Shaping an antibody Fv interface with MazF2

MazF2 is a probable endoribonuclease from Mycobacterium tuberculosis. The site considered here combined a loop bearing arginines and hydrophobic residues with a neighboring surface rich in acidic side chains.

Target sequence: MRRGELWFAATPGGDRPVLVLTRDPVADRIGAVVVVALTRTRRGLVSELELTAVENRVPSDCVVNFDNIHTLPRTAFRRRITRLSPARLHEACQTLRASTGC

Starting Fv: VH: EVQLLESGGGLVQPGGSLRLSCAASGFTLSEYAMSWVRQAPGKGLEWVSSIDSSGGSTYYADSVKGRFTISRDNSKNTLYLQMNSLRAEDTAVYYCARTPRPSESASYALDVWGQGTTVTVSS VL: QAVLTQPASLSASPGASASLTCTLRSGISAERYYIYWYQQKPGSPPQYLLRYVSDYNKQQGSGVPSRFSGSKDASANAGILLISGLQSEDEADYYCMIRYNDKRVFGGGTKLTVL

The predicted pose of the binder on its target:
């Protein structure tokens, strides 16, 4: 997996799509990868990055929920869904900043 | 030029029905989430309903839930609002509005509005 | 209790600045929401102005002059629309909006008079 990819992965809350945040090339080599869960529930929060099926090739309209960050072992990653564009990944970083207060 | 044009408004008795249309031009409607917003005479804006871009998920204000149905026909590039069991408080100008795609960096905004169509519910 | 509260009216002089507030209900934190702003002139549909989260996360609507800007006041639990260098054409109704769960919620609007 690489930074900015969306994967279907095993999380503590069950199997779900996640966004890979751990930077390249570290994401392929490190034992624990930082991810953010995607959720279909959209609360309108500044900690959420909207994705659509049409634009982002996700199964349905959803959000990357930056209040739901995990570290996962590489063995948790099941299937690659897509990769965000550089512009969308930049927005993801701004959303993380908003979520964490940094 | 991106445009939205509403039609189908008119005078109707309480309990009646109307179907509003919103014709989109200059963009592909199926790529965008769409909304209906109404404004009663001399009053503020009230969100009525939204439909997601591709998944077909629909959302309604509590005041219209069960009576109104948002839909679209992508082959005609047109958004609809079916309004049933109309009441006097549904009297308003009805606007359709577009939400930009997430990559356009204004999620949930209503960036393009139509000119509106007037619905009057009166006995 | 309304989710968003705006003062009904505000007056300001040409060339001055106006600060329009949008206060969120107790229990809903303004710091956690995108706050969207719209202008509506008499007889016209609303026009999207901008949304604001922080100086690093904001967006201006197409063709909206830079003298329109957003901010937040955490102590007042409010979003703020700042209009600097007021012009007579800025006389209009101004609405704030948030997405709150699966709904969009508008404030009641503020009529800005420039005199």
């Amino acid at each position: 997996m690489r930074r900015g990819e969306l994967w279907f992965a095993a999380t503590p809350g069950g199997d779900r799509p996640v966004l890979v945040l751990t930077r390249d090339p570290v994401a392929d080599r490190i034992g624990a990868v930082v991810v953010v869960a995607l959720t279909r529930t959209r609360r309108g929060l500044v900690s959420e990055l909207e994705l659509t099926a049409v634009e982002n090739r996700v199964p349905s309209d959803c959000v990357v929920n930056f209040d739901n960050i995990h570290t996962l072992p590489r063995t948790a990653f099941r299937r690659r869904i897509t990769r965000l564009s550089p512009a969308r990944l930049h927005e993801a970083c701004q959303t993380l900043r908003a979520s964490t207060g940094c | 030029e991106v445009q939205l044009l509403e039609s189908g408004g008119g005078l109707v008795q309480p309990g009646g029905s109307l179907r509003l249309s919103c014709a989109a031009s200059g963009f592909t409607l199926s790529e965008y989430a769409m909304s209906w917003v109404r404004q009663a005479p001399g009053k503020g804006l009230e969100w009525v309903s939204s439909i997601d871009s591709s998944g077909g998920s629909t959302y309604y204000a509590d005041s219209v839930k069960g009576r109104f149905t948002i839909s679209r026909d992508n082959s005609k590039n047109t958004l609809y609002l079916q309004m049933n069991s109309l009441r006097a408080e549904d009297t308003a100008v009805y606007y359709c509005a577009r939400t930009p795609r997430p990559s356009e960096s204004a999620s949930y905004a209503l960036d393009v509005w139509g000119q509106g169509t007037t619905v009057t519910v009166s006995s | 209790q309304a989710v968003l509260t705006q003062p009904a009216s505000l007056s300001a002089s040409p060339g001055a600045s106006a600060s329009l507030t949008c206060t969120l209900r107790s229990g809903i934190s303004a710091e956690r929401y995108y706050i969207y702003w719209y202008q509506q002139k008499p007889g016209s549909p609303p026009q999207y102005l901008l949304r604001y989260v922080s100086d690093y996360n904001k967006q201006q609507g197409s063709g909206v002059p830079s003298r329109f800007s957003g901010s937040k006041d955490a102590s007042a639990n409010a979003g703020i629309l700042l209009i600097s260098g007021l012009q007579s054409e800025d006389e209009a109704d101004y609405y704030c909006m948030i997405r709150y769960n699966d709904k969009r919620v508008f404030g009641g609007g503020t009529k800005l008079t420039v005199l």

All structures and effects on binding were computed, and none was measured. Antibody residues are marked HC (heavy chain) or LC (light chain) and numbered sequentially along each chain; unmarked residues belong to the target. Each variant was built on the working design, the best one up to that point.

The first variant combined HC S105G and LC E31G. The serine had hydrogen-bonded to E91, while the glutamate only grazed V46. The modelled interface improved, and both mutations were kept. HC G105 made no steady contact, LC G31 still grazed V46, and LC R32 lost a salt bridge to D67. Although HC R101 gained packing against E55, the contacts did not readily explain the improvement.

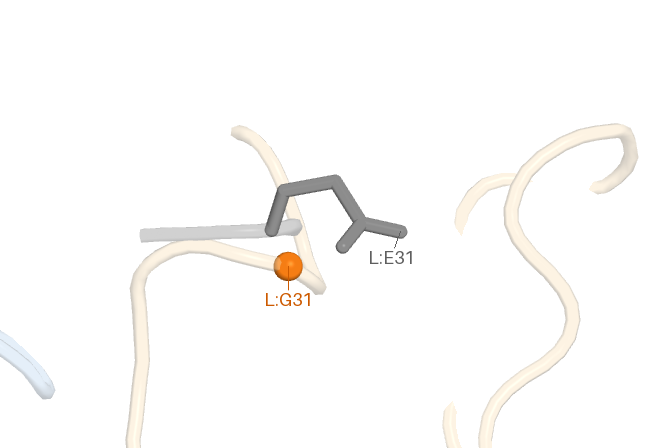
LC E31G, with the old side chain gray and the new residue orange; target residues, blue in other close-ups, are too distant to appear. Dashes in these pictures mark polar contacts in a single prediction; the discussion ignores those that don't recur across predictions.

LC R99F replaced an arginine that lay against G44 and the similarly charged R42. The modelled interface improved, and this became the working design. Phenylalanine kept contact with R42, while LC D102 gained a salt bridge and a backbone hydrogen bond to that residue. Removing the positive charge probably relieved repulsion and let R42 engage the aspartate.

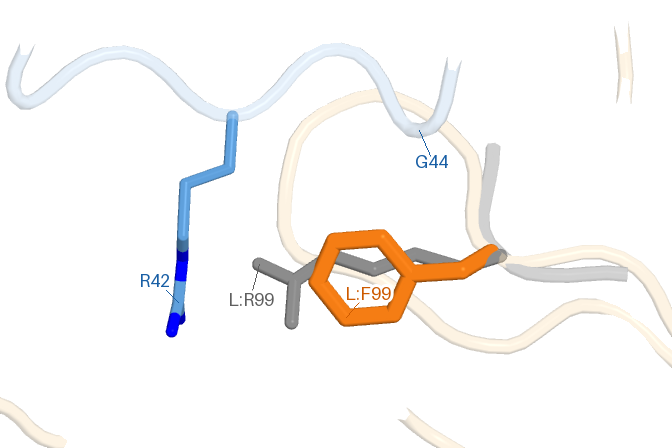
LC R99F beside target R42 and G44.

Next came HC D52E with HC R101H. The aspartate had formed a salt bridge with R42 while lying against D61, and the arginine had formed one with E55. The modelled interface deteriorated sharply. Histidine made no steady contact; glutamate retained the R42 bridge but sat near both E50 and D61. Hydrogen bonds from HC S53 to D61 and HC Y59 to R42 also disappeared. Added repulsion and the lost E55 pairing may both have contributed.

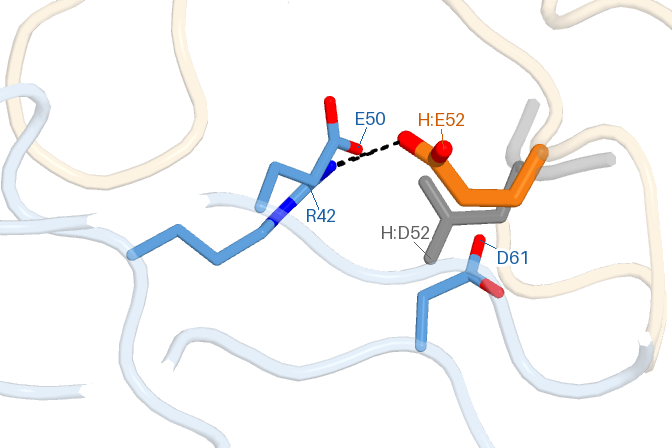
HC D52E among target R42, E50 and D61.

LC Y56S and LC F99Y changed rings that rested on R97 and R42, respectively. Together they made the modelled interface deteriorate. Serine merely brushed Q94, tyrosine touched R42 and G44, and HC R101 lost hold of E55. The cost could have come from losing the ring against R97 or from accommodating a hydroxyl at LC 99.

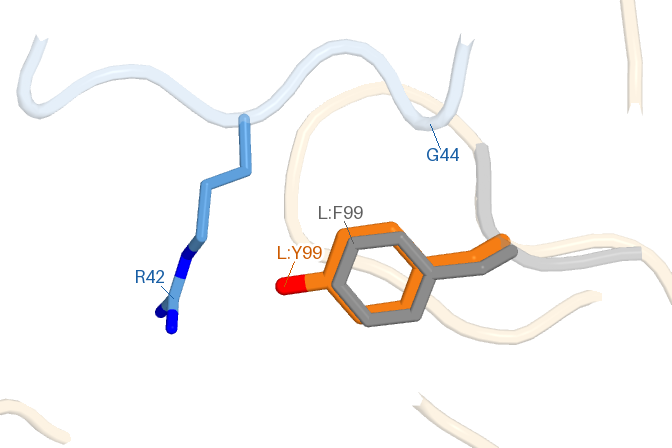
LC F99Y with target R42 and G44.

LC V53Y enlarged a side chain in contact with V46. The modelled interface deteriorated. Tyrosine still touched V46, but LC Y34 lost its packing against L45 and its hydrogen bond to the E48 backbone, suggesting that the extra bulk disturbed nearby contacts.

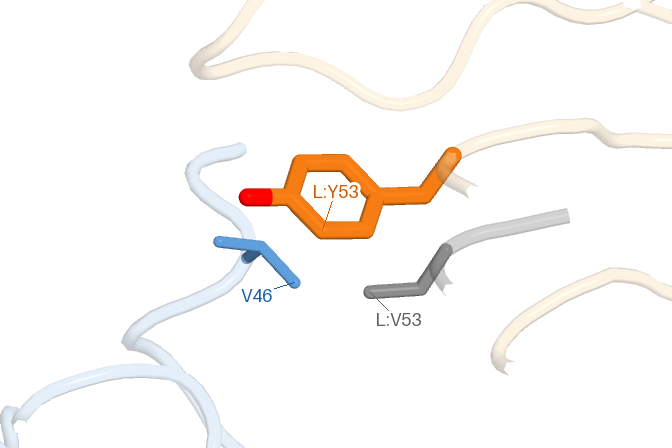
LC V53Y next to target V46.

Another variant paired LC R32Q with LC Y33E. Both original residues had lain against L45; the arginine also made a backbone hydrogen bond with V46, and the tyrosine covered G44. A large deterioration of the modelled interface followed. The backbone bond survived, but glutamine left L45 and glutamate only skimmed the loop. The salt bridges of HC D52 and HC R101 were lost too. The smaller polar side chains probably covered this nonpolar patch poorly.

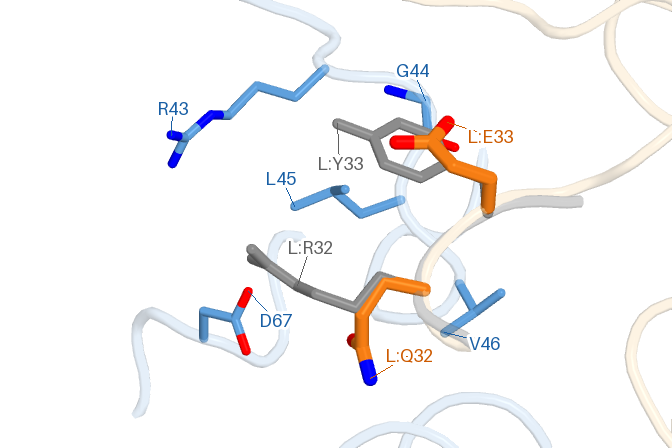
LC R32Q and LC Y33E with target R43, G44, L45, V46 and D67.

LC D102Q neutralized the aspartate that held R42 through a salt bridge and a backbone hydrogen bond. The modelled interface was essentially unchanged, and the aspartate stayed. Glutamine preserved the backbone bond, packed against R42 and made another hydrogen bond to it, apparently compensating for the missing charge.

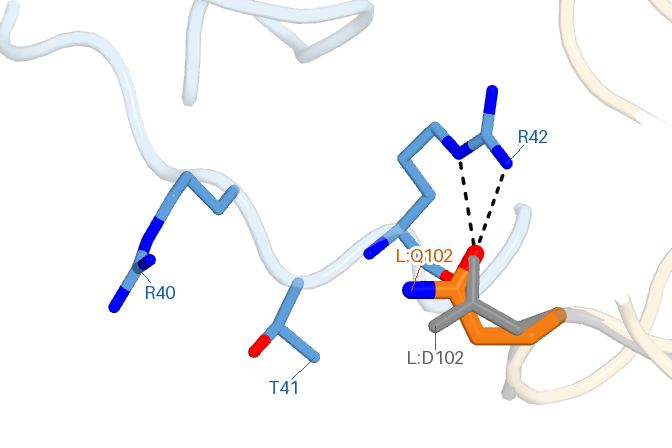
LC D102Q near target R40, T41 and R42.

HC Y108H exchanged the ring lying against E50 for a smaller one, and the modelled interface deteriorated. Histidine touched E50 and hydrogen-bonded to it, but HC S107 lost its own bond to E50, and LC R32 lost contact with L45. The new bond may simply have displaced an existing one while the ring offered less packing surface.

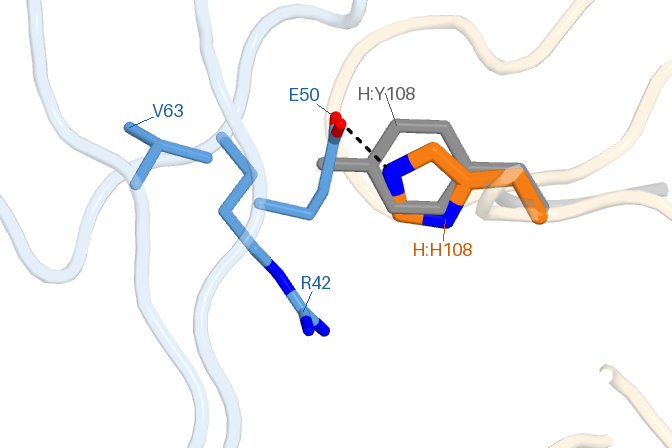
HC Y108H with target R42, E50 and V63.

HC S54N and LC Y100W altered peripheral residues, the serine grazing A53 and D61 and the tyrosine grazing R43. The modelled interface held about level, and neither mutation was kept. Asparagine settled against V54, while tryptophan still scarcely reached R43. These edge positions seemed tolerant of the substitutions.

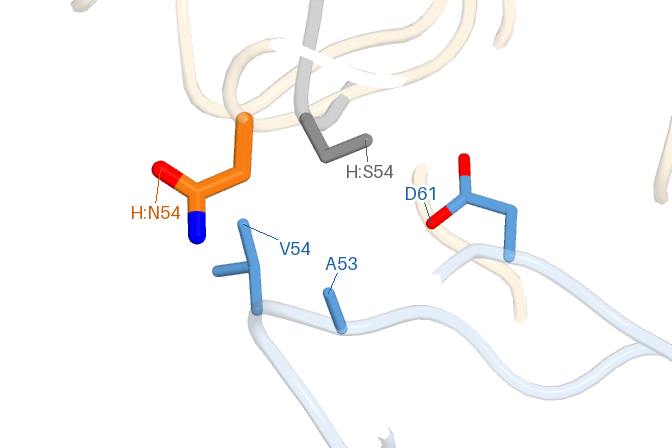
HC S54N near target A53, V54 and D61.

HC Y108D and LC Y56G removed the rings contacting E50 and R97, respectively. The modelled interface deteriorated greatly. Glycine had no steady contact. The new aspartate formed a salt bridge with R42 but sat near the negative E50, while HC D52 and HC Y59 lost their bonds to R42. Repulsion, competition for R42 and lost packing were all plausible causes.

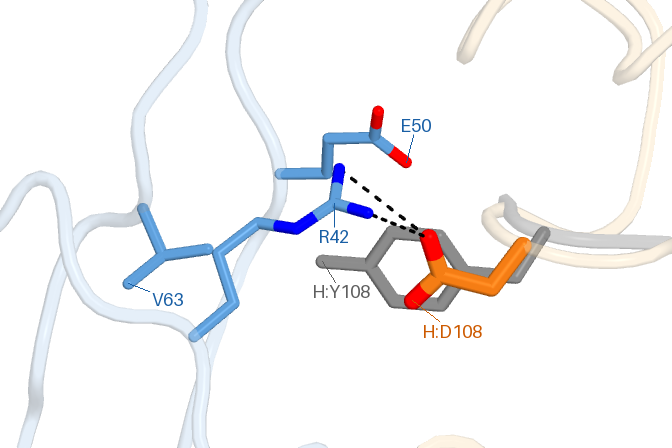
HC Y108D with target R42, E50 and V63.

HC E31Y and HC Y108W replaced residues resting on V54 and E50, respectively. The modelled interface improved slightly, and both entered the working design. HC Y31 kept the V54 contact, while tryptophan spanned G44, E50 and V63 and hydrogen-bonded to E50. An indole offers both a broad face and an NH donor, which may have suited this mixed surface, although neither mutation was tested alone.

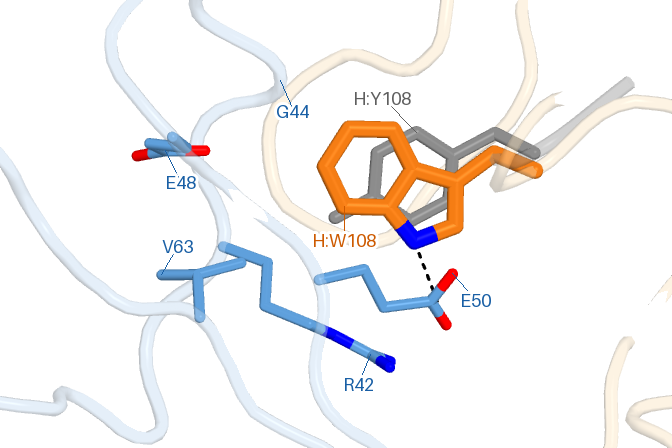
HC Y108W among target R42, G44, E48, E50 and V63.

HC W108Y was then combined with LC F99Y, changing that broadly contacting tryptophan and the phenylalanine against R42. The modelled interface deteriorated sharply. HC Y108 touched R42 and E50 but not G44 or V63, LC Y99 touched R42 and G44, and HC D52 lost its salt bridge. Both variants containing LC Y99 had thus fared poorly, hinting at an unfavorable hydroxyl without isolating its effect.

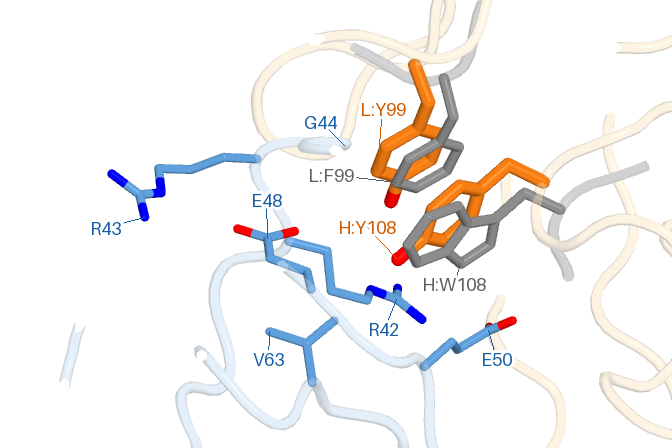
HC W108Y and LC F99Y with target R42, R43, G44, E48, E50 and V63.

HC W108Y was also paired with HC R101L, whose arginine by now lay against E55 without a salt bridge. Here the modelled interface deteriorated. Leucine kept the E55 contact, tyrosine again missed G44 and V63, and LC Y34 lost its bond to E48. Reduced ring coverage, a nonpolar group beside an acid, or both could have been responsible.

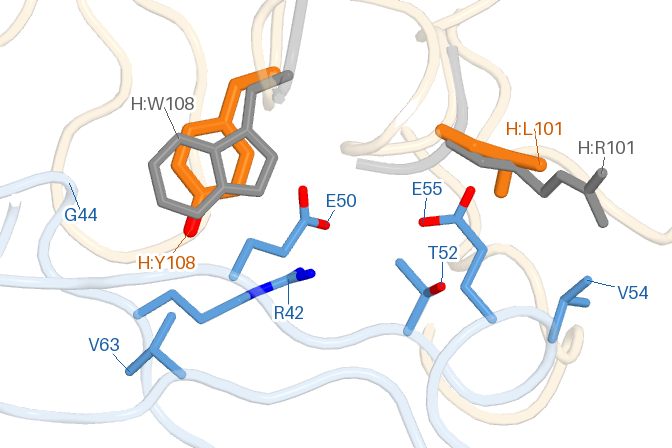
HC W108Y and HC R101L with target residues including G44, E50, E55 and V63.

LC Y34T and LC N101Q came next. The tyrosine had covered L45 and V46 and bonded to the E48 backbone; the asparagine shared a backbone hydrogen bond with R43. The modelled interface deteriorated. Glutamine preserved the R43 bond, whereas threonine only brushed G44 and V46, making the lost tyrosine the likelier cause.

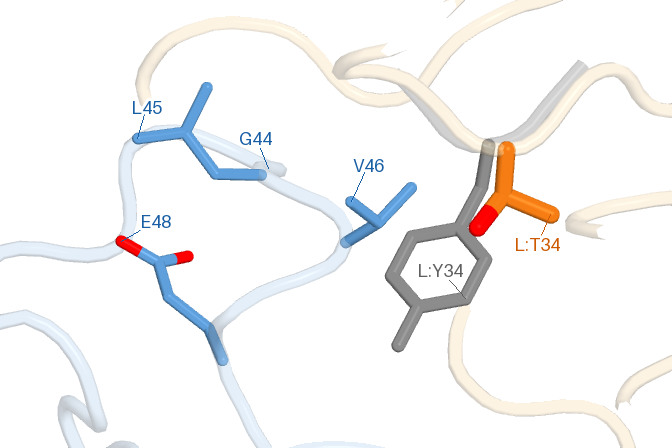
LC Y34T beside target G44, L45, V46 and E48.

HC R101N and LC F99D replaced the side chains lying against E55 and R42, respectively. The modelled interface deteriorated greatly. The Fv could not be placed reliably on the target, so no contacts were available to explain the result.

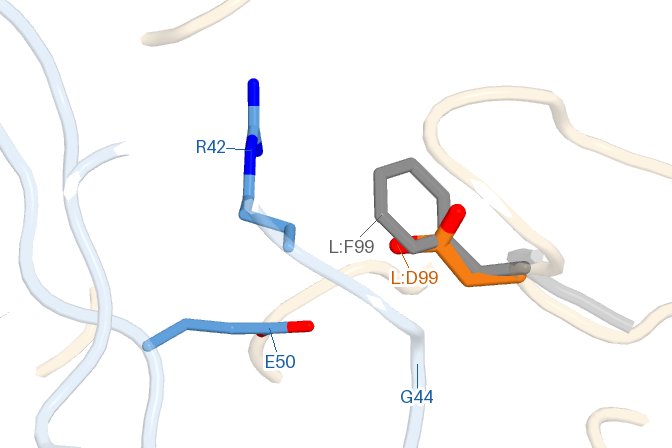
LC F99D with target R42, G44 and E50.

The best design overall carried HC E31Y, HC S105G, HC Y108W, LC E31G and LC R99F. Its interface was predicted with confidence and was greatly improved over the starting one.

Final Fv: VH: EVQLLESGGGLVQPGGSLRLSCAASGFTLSYYAMSWVRQAPGKGLEWVSSIDSSGGSTYYADSVKGRFTISRDNSKNTLYLQMNSLRAEDTAVYYCARTPRPSEGASWALDVWGQGTTVTVSS VL: QAVLTQPASLSASPGASASLTCTLRSGISAGRYYIYWYQQKPGSPPQYLLRYVSDYNKQQGSGVPSRFSGSKDASANAGILLISGLQSEDEADYYCMIFYNDKRVFGGGTKLTVL

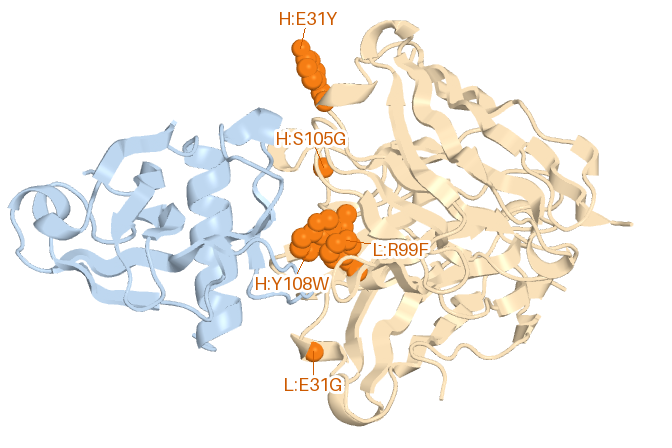
The final complex, with MazF2 pale blue, the Fv pale orange and side chains that differ from the start as orange spheres.

The predictions favor a binder that surrounds R42 with a nonpolar ring at LC 99, aspartate at HC 52, a hydrogen-bonding tyrosine at HC 59, and aspartate or glutamine at LC 102. Along G44, L45 and V46, they favor the long LC R32, tyrosines at LC 33 and LC 34, and a compact valine at LC 53. On the acidic surface, they favor a large aromatic at HC 108, serines at HC 107 and HC 103 bonding to E50 and E55, and arginine at HC 101. Several of these preferences rest on paired mutations or contacts alone. The models argue against positive charge beside R42, extra acids near E50, bulk at LC 53, trimming the rings that cover the loop, and probably tyrosine at LC 99.